Side-chain edits in a minibinder against a phage head-tail adapter protein

The site on this phage head-tail adapter protein from Bacillales poses a mixed chemical problem: hydrophobic and acidic side chains share one helical surface, beside a loop bearing aromatic rings. A binder must cover nonpolar surface while accommodating charges that are costly to remove from water. All structures and binding outcomes here come from computation rather than experiment.

Target sequence: MPWTPTAEEVEQFKTLNQDKSANEDYYKVMLPILLETVNDEYNQCFEPSNLPGAVKLFLAKATQFYSMNSGLKSRSMGSVSYDFDFANLPSSITSLLTRYRKVKVHVL

Starting minibinder, 89 residues: SSYEDLIRRAEEAIKRVEDAIKRGESEEIIEIYAARLYSIAKKLEAALYEVGLPRGKIEKGLYYKYDSPENVINNTKIYLEVLKELLSQ

Here is the predicted structure of the unmutated complex.
């Protein structure tokens, strides 16, 4: 089922960020997108109702980073403003997910 | 995961972008959804190469760079059509 964050859920994430801005709609859109991306990139099935604390904090901090910085330092003319490969996020944010690193595919 | 799961996720992501456009959502919101769709489209491209290159059914250079939400929608639909055809063989 797609995650549609409730107002209470959005407020929890904003509280983690100490974010008092009127940007609830941004969180409502970004949180599900980021969770989907985390699950895809780390081969996980995290559910919104049972997020590990590190994942919850990652979602909050990544949302805030993208809202403040556009998150796309490598952005080129005419490209997408958002690049959800996480390569452009600070390591202080991505390190929250290192314990969930992608399962290695049998390469050798 | 399975190619069928990837197809389902791509179809859902297409619908999300299309619905946002129809609702007149802000440019930023549409761009967020389109960026997610683009990331899925790159996974579809990898799947197309994995299935089609060994069979001689796919040529290198199929991939299109992101240009607009509409462009990503159209390119992803083409990827889905081709992948479904390859998997049905």
């Amino acid at each position: 089922m797609p995650w549609t964050p409730t107002a209470e859920e959005v407020e929890q994430f904003k509280t983690l960020n100490q974010d008092k801005s009127a940007n609830e709609d941004y969180y409502k859109v970004m949180l599900p997108i980021l969770l989907e991306t985390v699950n895809d990139e780390y081969n996980q099935c995290f559910e919104p109702s049972n997020l590990p604390g590190a994942v919850k904090l990652f979602l909050a901090k990544a949302t805030q980073f993208y809202s403040m910085n556009s998150g796309l330092k490598s952005r080129s003319m005419g490209s997408v403003s958002y690049d959800f490969d996480f390569a452009n996020l600070p390591s202080s944010i991505t390190s929250l997910l290192t314990r969930y690193r992608k399962v290695k595919v049998h390469v050798l | 995961s399975s190619y069928e799961d990837l197809i389902r996720r791509a179809e859902e992501a297409i619908k999300r972008v299309e619905d946002a456009i129809k609702r007149g959502e802000s440019e930023e919101i549409i761009e967020i959804y389109a960026a997610r769709l683009y990331s899925i489209a790159k996974k579809l491209e990898a799947a197309l190469y994995e299935v089609g290159l060994p069979r001689g059914k796919i040529e290198k250079g199929l991939y299109y760079k992101y240009d607009s939400p509409e462009n990503v929608i159209n390119n992803t639909k083409i990827y889905l059509e081709v992948l479904k055809e390859l998997l049905s063989q």

Each step applies script-chosen edits to the running best, initially the starting design. Edited residues always belong to the binder.

1. Ile29 to Val, Ala35 to Lys and Arg36 to Gln alter binder helix 2. Ile29 touches target Val29, Ala35 meets target Tyr82 and Phe84, and Arg36 lies against target Ile33 while forming salt bridges with Glu36 and Asp40. If tested, this variant should come out far behind the running best. No reliable pose emerges; lost charge pairing and a lysine beside aromatic rings are both plausible causes.

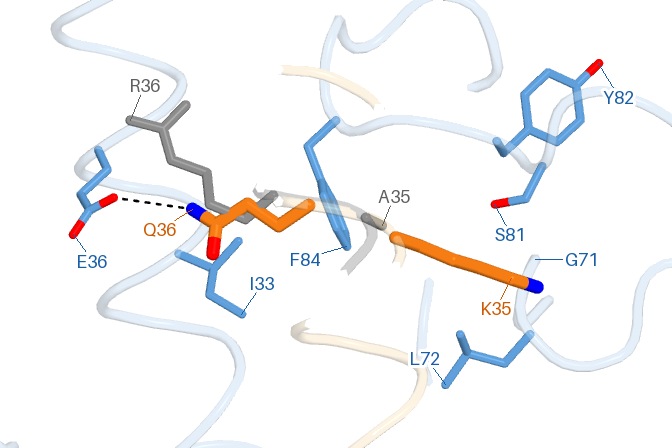
Arg36 to Gln and Ala35 to Lys near target Glu36, Tyr82 and Phe84, with old side chains gray, new ones orange and target residues blue. Only one of the repeated predictions is pictured each time, with dashes for its possible hydrogen bonds; only those that persist from model to model count as bonds in the text.

2. Arg16 to Glu reverses a helix 1 charge paired with target Glu36, and Glu28 to Asp shortens a residue that touches target Tyr26 and hydrogen-bonds to Tyr82. Once these edits are made, the predicted interaction is undermined. The binder's placement is uncertain, but repulsion from target Glu36 may contribute.

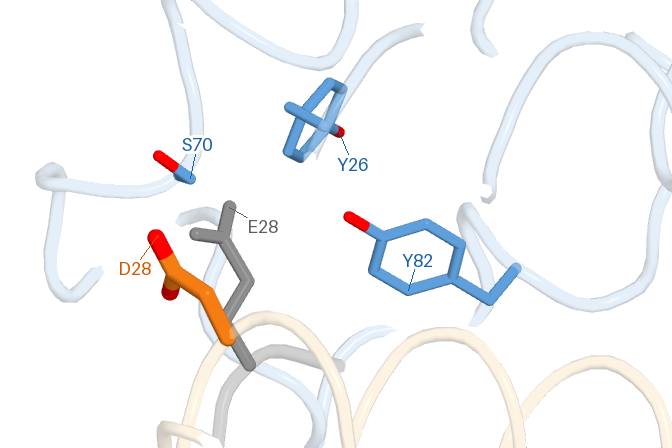
Glu28 to Asp beside target Tyr26, Ser70 and Tyr82.

3. Ala35 to Leu enlarges the residue facing target Tyr82 and Phe84, and Lys43 to Met replaces the salt-bridge partner of target Glu41. Modelled binding is about as strong as in the running best, which is retained. Leu35 meets the same rings, Met43 touches target Asp40, and in the shifted pose binder Tyr66 leaves target Val80. Gains and losses may cancel.

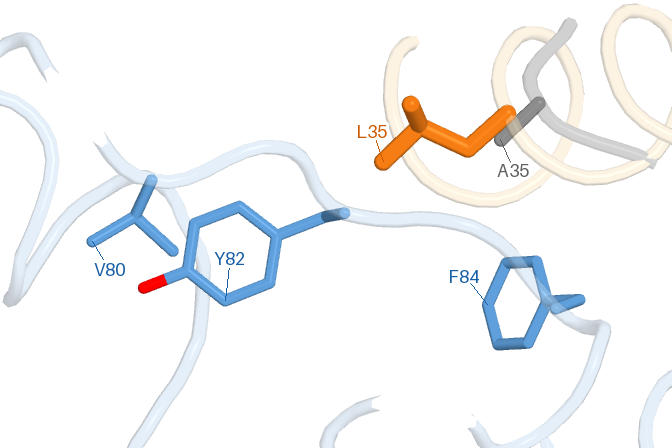
Ala35 to Leu beside target Val80, Tyr82 and Phe84.

4. Glu31 to Lys, Arg36 to Met and Tyr66 to Pro change residues that respectively graze target Tyr82, bridge to target Glu36 and Asp40, and touch target Val80. In silico, affinity declines sharply, and no dependable pose is found. Methionine cannot form salt bridges and proline may distort the binder's loop, but their effects are not separated.

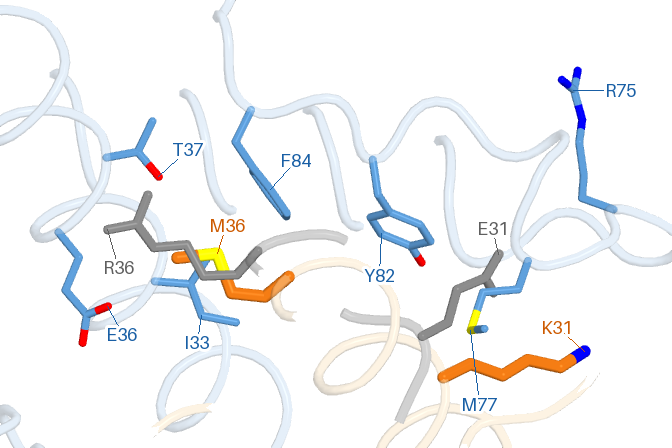
Arg36 to Met and Glu31 to Lys near target Ile33, Glu36 and Tyr82.

5. Ile29 to Phe changes the contact with target Val29, and Ile32 to Thr changes a residue nestled among target Tyr26, Val29, Met30, Tyr82 and Phe84. Predicted target engagement is reduced. The geometry is unresolved, though small, polar threonine probably suits this hydrophobic cluster poorly, and phenylalanine may crowd its neighbors.

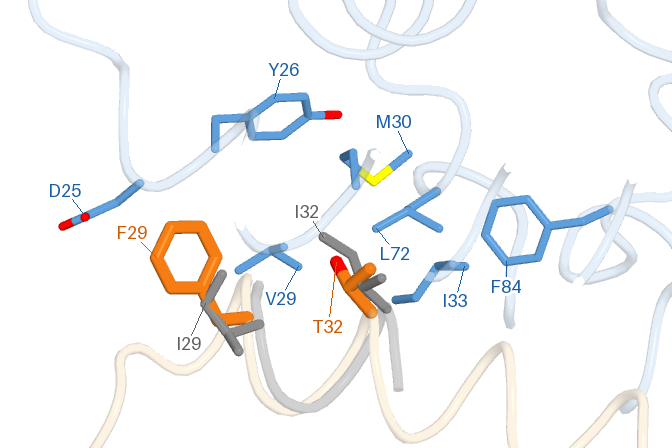
Ile32 to Thr and Ile29 to Phe near target Tyr26, Val29 and Met30.

6. Glu31 to Lys, Ile32 to Lys and Arg36 to Glu alter the residues facing target Tyr82, the hydrophobic cluster and the Glu36–Asp40 pair, respectively. The computed effect on binding is strongly unfavorable. No trustworthy complex results, plausibly because the original pose would bury a lysine and set an acid against acids.

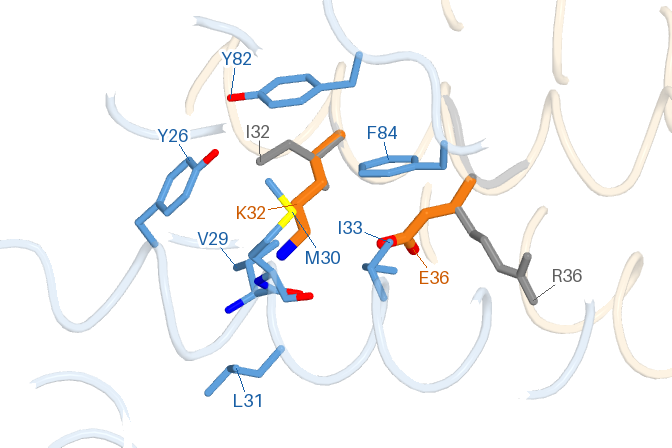
Ile32 to Lys and Arg36 to Glu, laid onto the earlier pose, near target Tyr26, Met30, Ile33 and Phe84.

7. Ser2 to Tyr, Glu31 to Gly and Ser39 to Thr replace two serines without steady contacts and a glutamate that grazes target Tyr82. This variant is expected to come out ahead, and it becomes the running best. The pose shifts: Tyr2 meets target His106, Gly31 and Thr39 lightly brush the target loop, and binder Arg36 gains a hydrogen bond to target Thr37. Added packing or closer seating may help, though no edit is isolated.

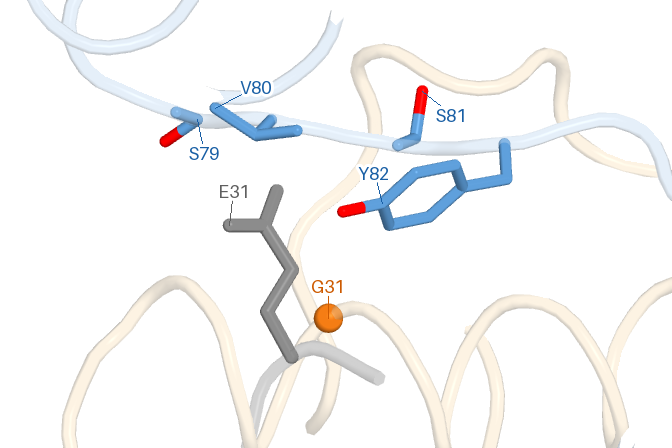
Glu31 to Gly beside target Ser79, Val80, Ser81 and Tyr82.

8. Tyr2 to Ser and Glu28 to Val change the residues touching target His106 and Tyr26, respectively. With both made, the modelled interaction is weakened. Val28 still meets target Tyr26 whereas Ser2 has no stable partner, suggesting that losing the ring is costly.

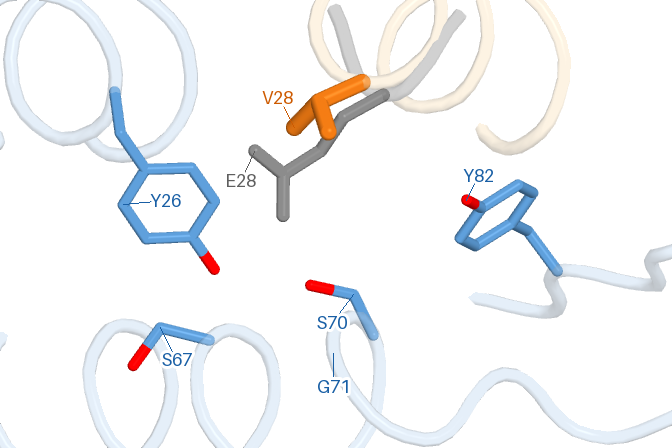
Glu28 to Val beside target Tyr26, Ser70 and Tyr82.

9. Glu28 to Phe alters the contact with target Tyr26, and Arg36 to Ile replaces a residue with polar links to target Glu36, Thr37 and Asp40. Predicted binding is far weaker than in the running best. The binder cannot be placed reliably; isoleucine's inability to make those links is a likely factor.

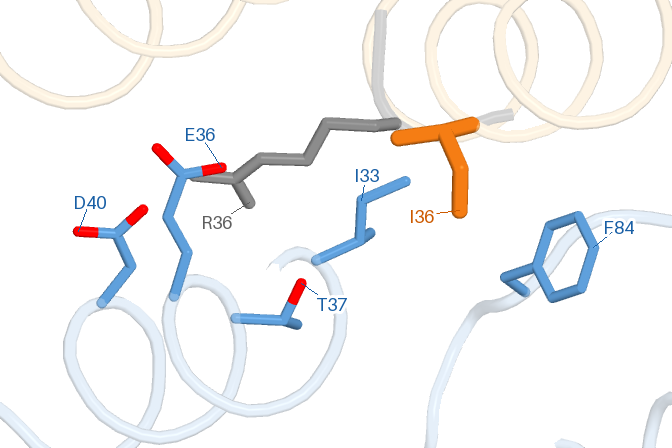
Arg36 to Ile near target Ile33, Glu36, Thr37 and Asp40.

10. Arg16 to Ser replaces a residue touching target Ile33 and pairing with Glu36, while Glu27 to Gln changes one skimming target Ser79. Computed affinity declines. Ser16 makes no lasting contact, and Gln27 only grazes target Arg75 and Ser76. Binder Arg36 also loses its hydrogen bond to target Thr37. These losses apparently outweigh a new bridge from binder Lys43 to target Asp40.

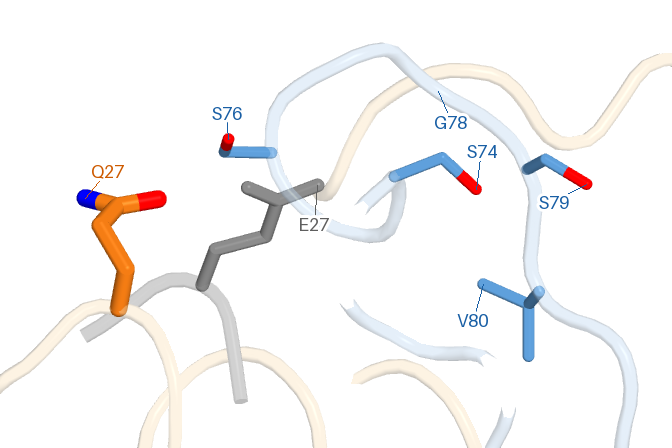
Glu27 to Gln near target Ser76, Gly78 and Ser79.

11. Glu28 to Val and Ala35 to Gly change the residues resting on target Tyr26 and on target Tyr82 and Phe84. Predicted engagement improves, and both edits are carried forward. Val28 keeps its contact, while Gly35 only skims the two rings. Valine may suit an aromatic neighbor and glycine may give the loop room, but the contacts do not settle the cause.

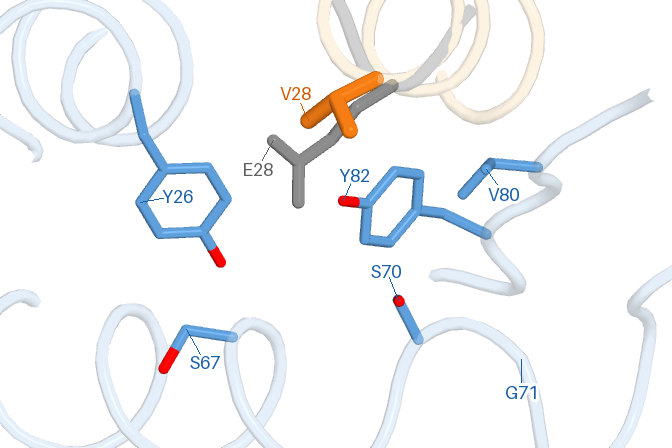
Glu28 to Val near target Tyr26, Val80 and Tyr82.

12. Tyr3 to Leu and Arg9 to Lys alter helix 1, where Tyr3 touches target Leu108 and Arg9 pairs with target Asp40. The computed effect on binding is favorable, and both are kept. Leu3 retains its partner, and Lys9 adds packing against target Asp40 while preserving the salt bridge. Similar chemistry may simply fit better in these shapes.

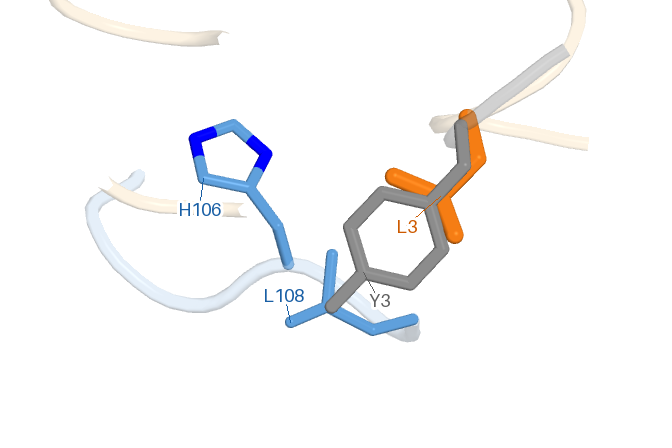
Tyr3 to Leu beside target His106 and Leu108.

13. Tyr2 to Ser replaces a ring now touching target His106 and Leu108, and Gly35 to Leu adds bulk where glycine skims target Tyr82 and Phe84. The variant is predicted to fall far behind. Ser2 disengages, and Leu35 presses on target Leu72 and both rings. The pose shifts, gaining some contacts but separating binder Leu3, Ile32 and Tyr66 from target Leu108, Tyr82 and Ser81, respectively. Leucine was tolerated in step 3, so its bulk alone may not explain this.

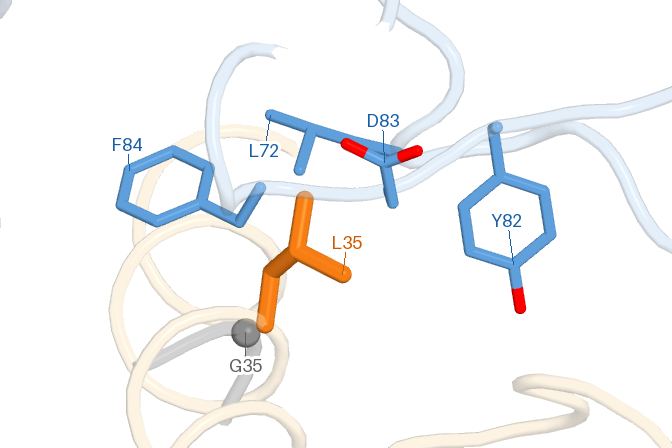
Gly35 to Leu beside target Leu72, Tyr82 and Phe84.

14. Gly31 to Lys changes a residue grazing target Val80 and Tyr82, and Arg36 to Glu reverses the charge paired with target Glu36 and Asp40. The modelled interaction is severely undermined. In a shifted pose, Lys31 touches target Tyr82, the new glutamate sits near target Glu36, and binder Arg16 loses its salt bridge. Repulsion between the acids probably contributes.

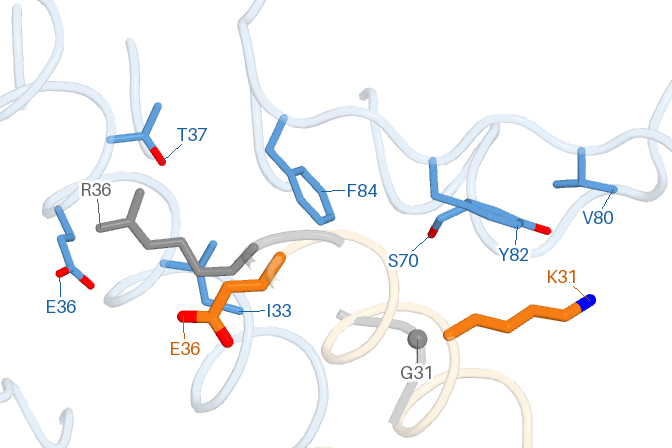
Arg36 to Glu and Gly31 to Lys near target Ile33, Glu36 and Tyr82.

15. Glu27 to Ser and Tyr38 to Asn shorten residues lying against target Gly78 and Asp83, respectively. Binding is predicted to be weaker than in the running best. Ser27 makes only glancing contacts and Asn38 none that persist, so reduced coverage of the target loop is a likely reason.

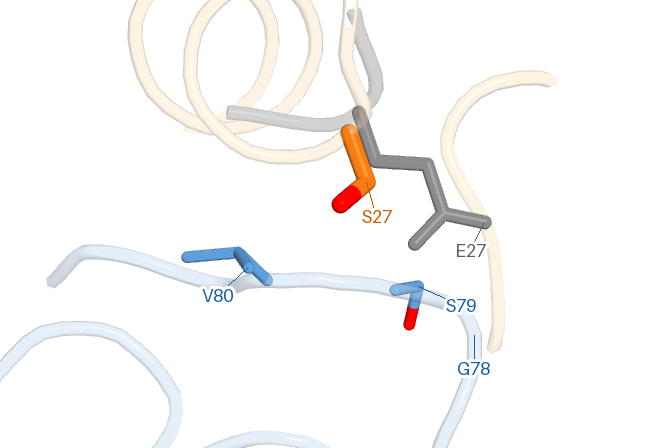
Glu27 to Ser beside target Gly78, Ser79 and Val80.

16. Arg16 to Glu and Arg36 to Phe replace both partners of target Glu36, the latter also paired with target Asp40. In silico, affinity declines. Glu16 loses contact, while Phe36 lies against target Ile33, Glu36 and Phe84. Its packing may partly offset the missing salt bridges.

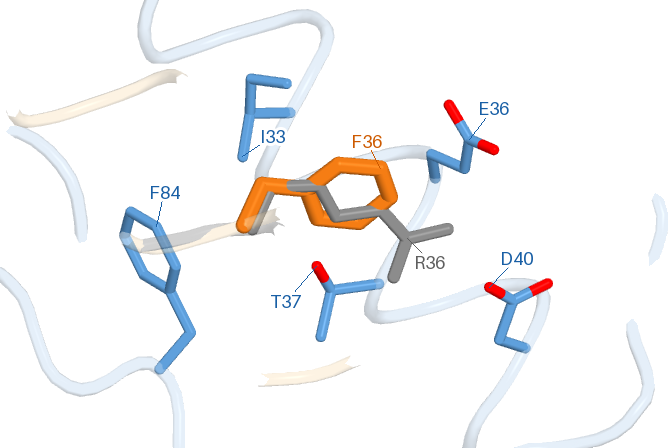
Arg36 to Phe near target Ile33, Glu36, Asp40 and Phe84.

17. Tyr38 to Leu, Tyr49 to Arg and Lys65 to Asp come together; only Tyr38 has a steady partner, target Asp83. Predicted engagement is comparable, and the running best is unchanged. Leu38 preserves that contact, suggesting a ring is unnecessary there, although binder Tyr66 leaves target Ser81.

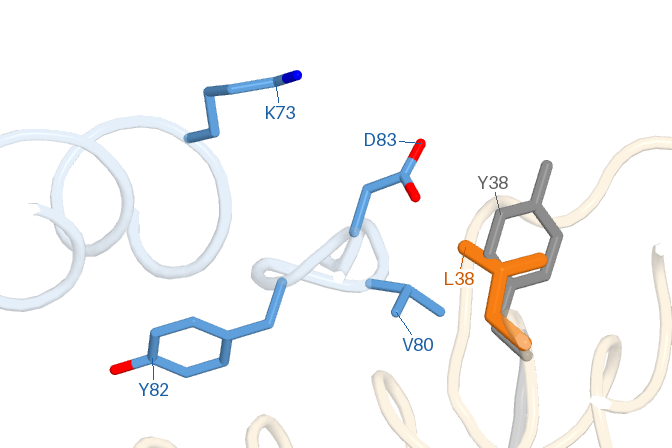
Tyr38 to Leu near target Lys73, Tyr82 and Asp83.

18. Thr39 to Tyr enlarges a residue grazing target Phe84, and Leu53 to Ile changes a loop residue without steady target contact. The computed effect is favorable, and both are kept. Tyr39 rests on target Thr37 and Asp40 and hydrogen-bonds to Glu41. Ile53 still has no partner, so tyrosine's reach is a plausible explanation, though the edits are not tested apart.

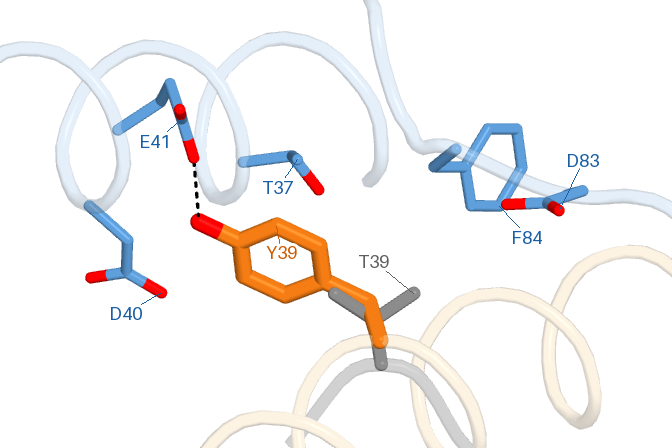
Thr39 to Tyr near target Thr37, Asp40 and Glu41.

The overall best design is that of step 18, with a confidently modelled interface and far better predicted binding than the start. It carries Tyr2, Leu3, Lys9, Val28, Gly31, Gly35, Tyr39 and Ile53.

Final sequence: SYLEDLIRKAEEAIKRVEDAIKRGESEVIIGIYAGRLYYIAKKLEAALYEVGIPRGKIEKGLYYKYDSPENVINNTKIYLEVLKELLSQ

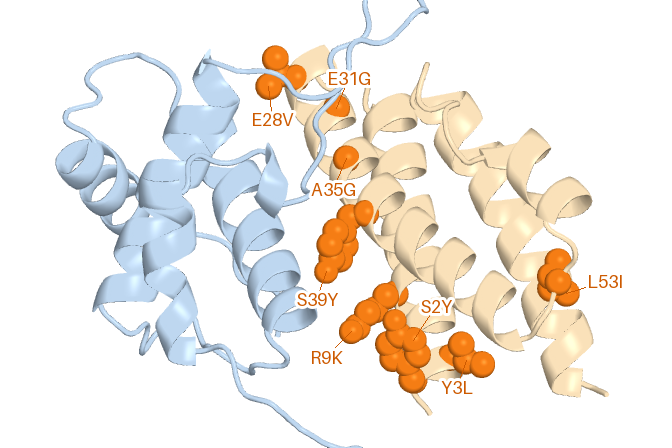
The final complex, with the target pale blue, the binder pale orange and side chains differing from the start as orange spheres.

The predictions favor a hydrophobic center bordered by positive charge. Binder Val28, Ile29, Ile32 and Tyr33 cover the patch formed by target Tyr26, Val29, Met30 and Ile33, with Ile32 also reaching target Tyr82. Binder Lys9, Arg16 and Arg36 pair with the target's Glu36–Asp40 edge, while binder Lys42 and Lys43 pair with target Asp83 and Glu41. A tyrosine at binder position 39 adds packing and a hydrogen bond.

Although the evidence comes from combined edits, the predictions also favor glycines at binder positions 31 and 35 facing the target loop, a sizeable side chain at 38, and tyrosine at 2, even though Tyr2 is not among the final interface contacts. They disfavor replacing binder Arg16 or Arg36, placing acids opposite the target's acids, and putting polar or charged side chains at binder position 32.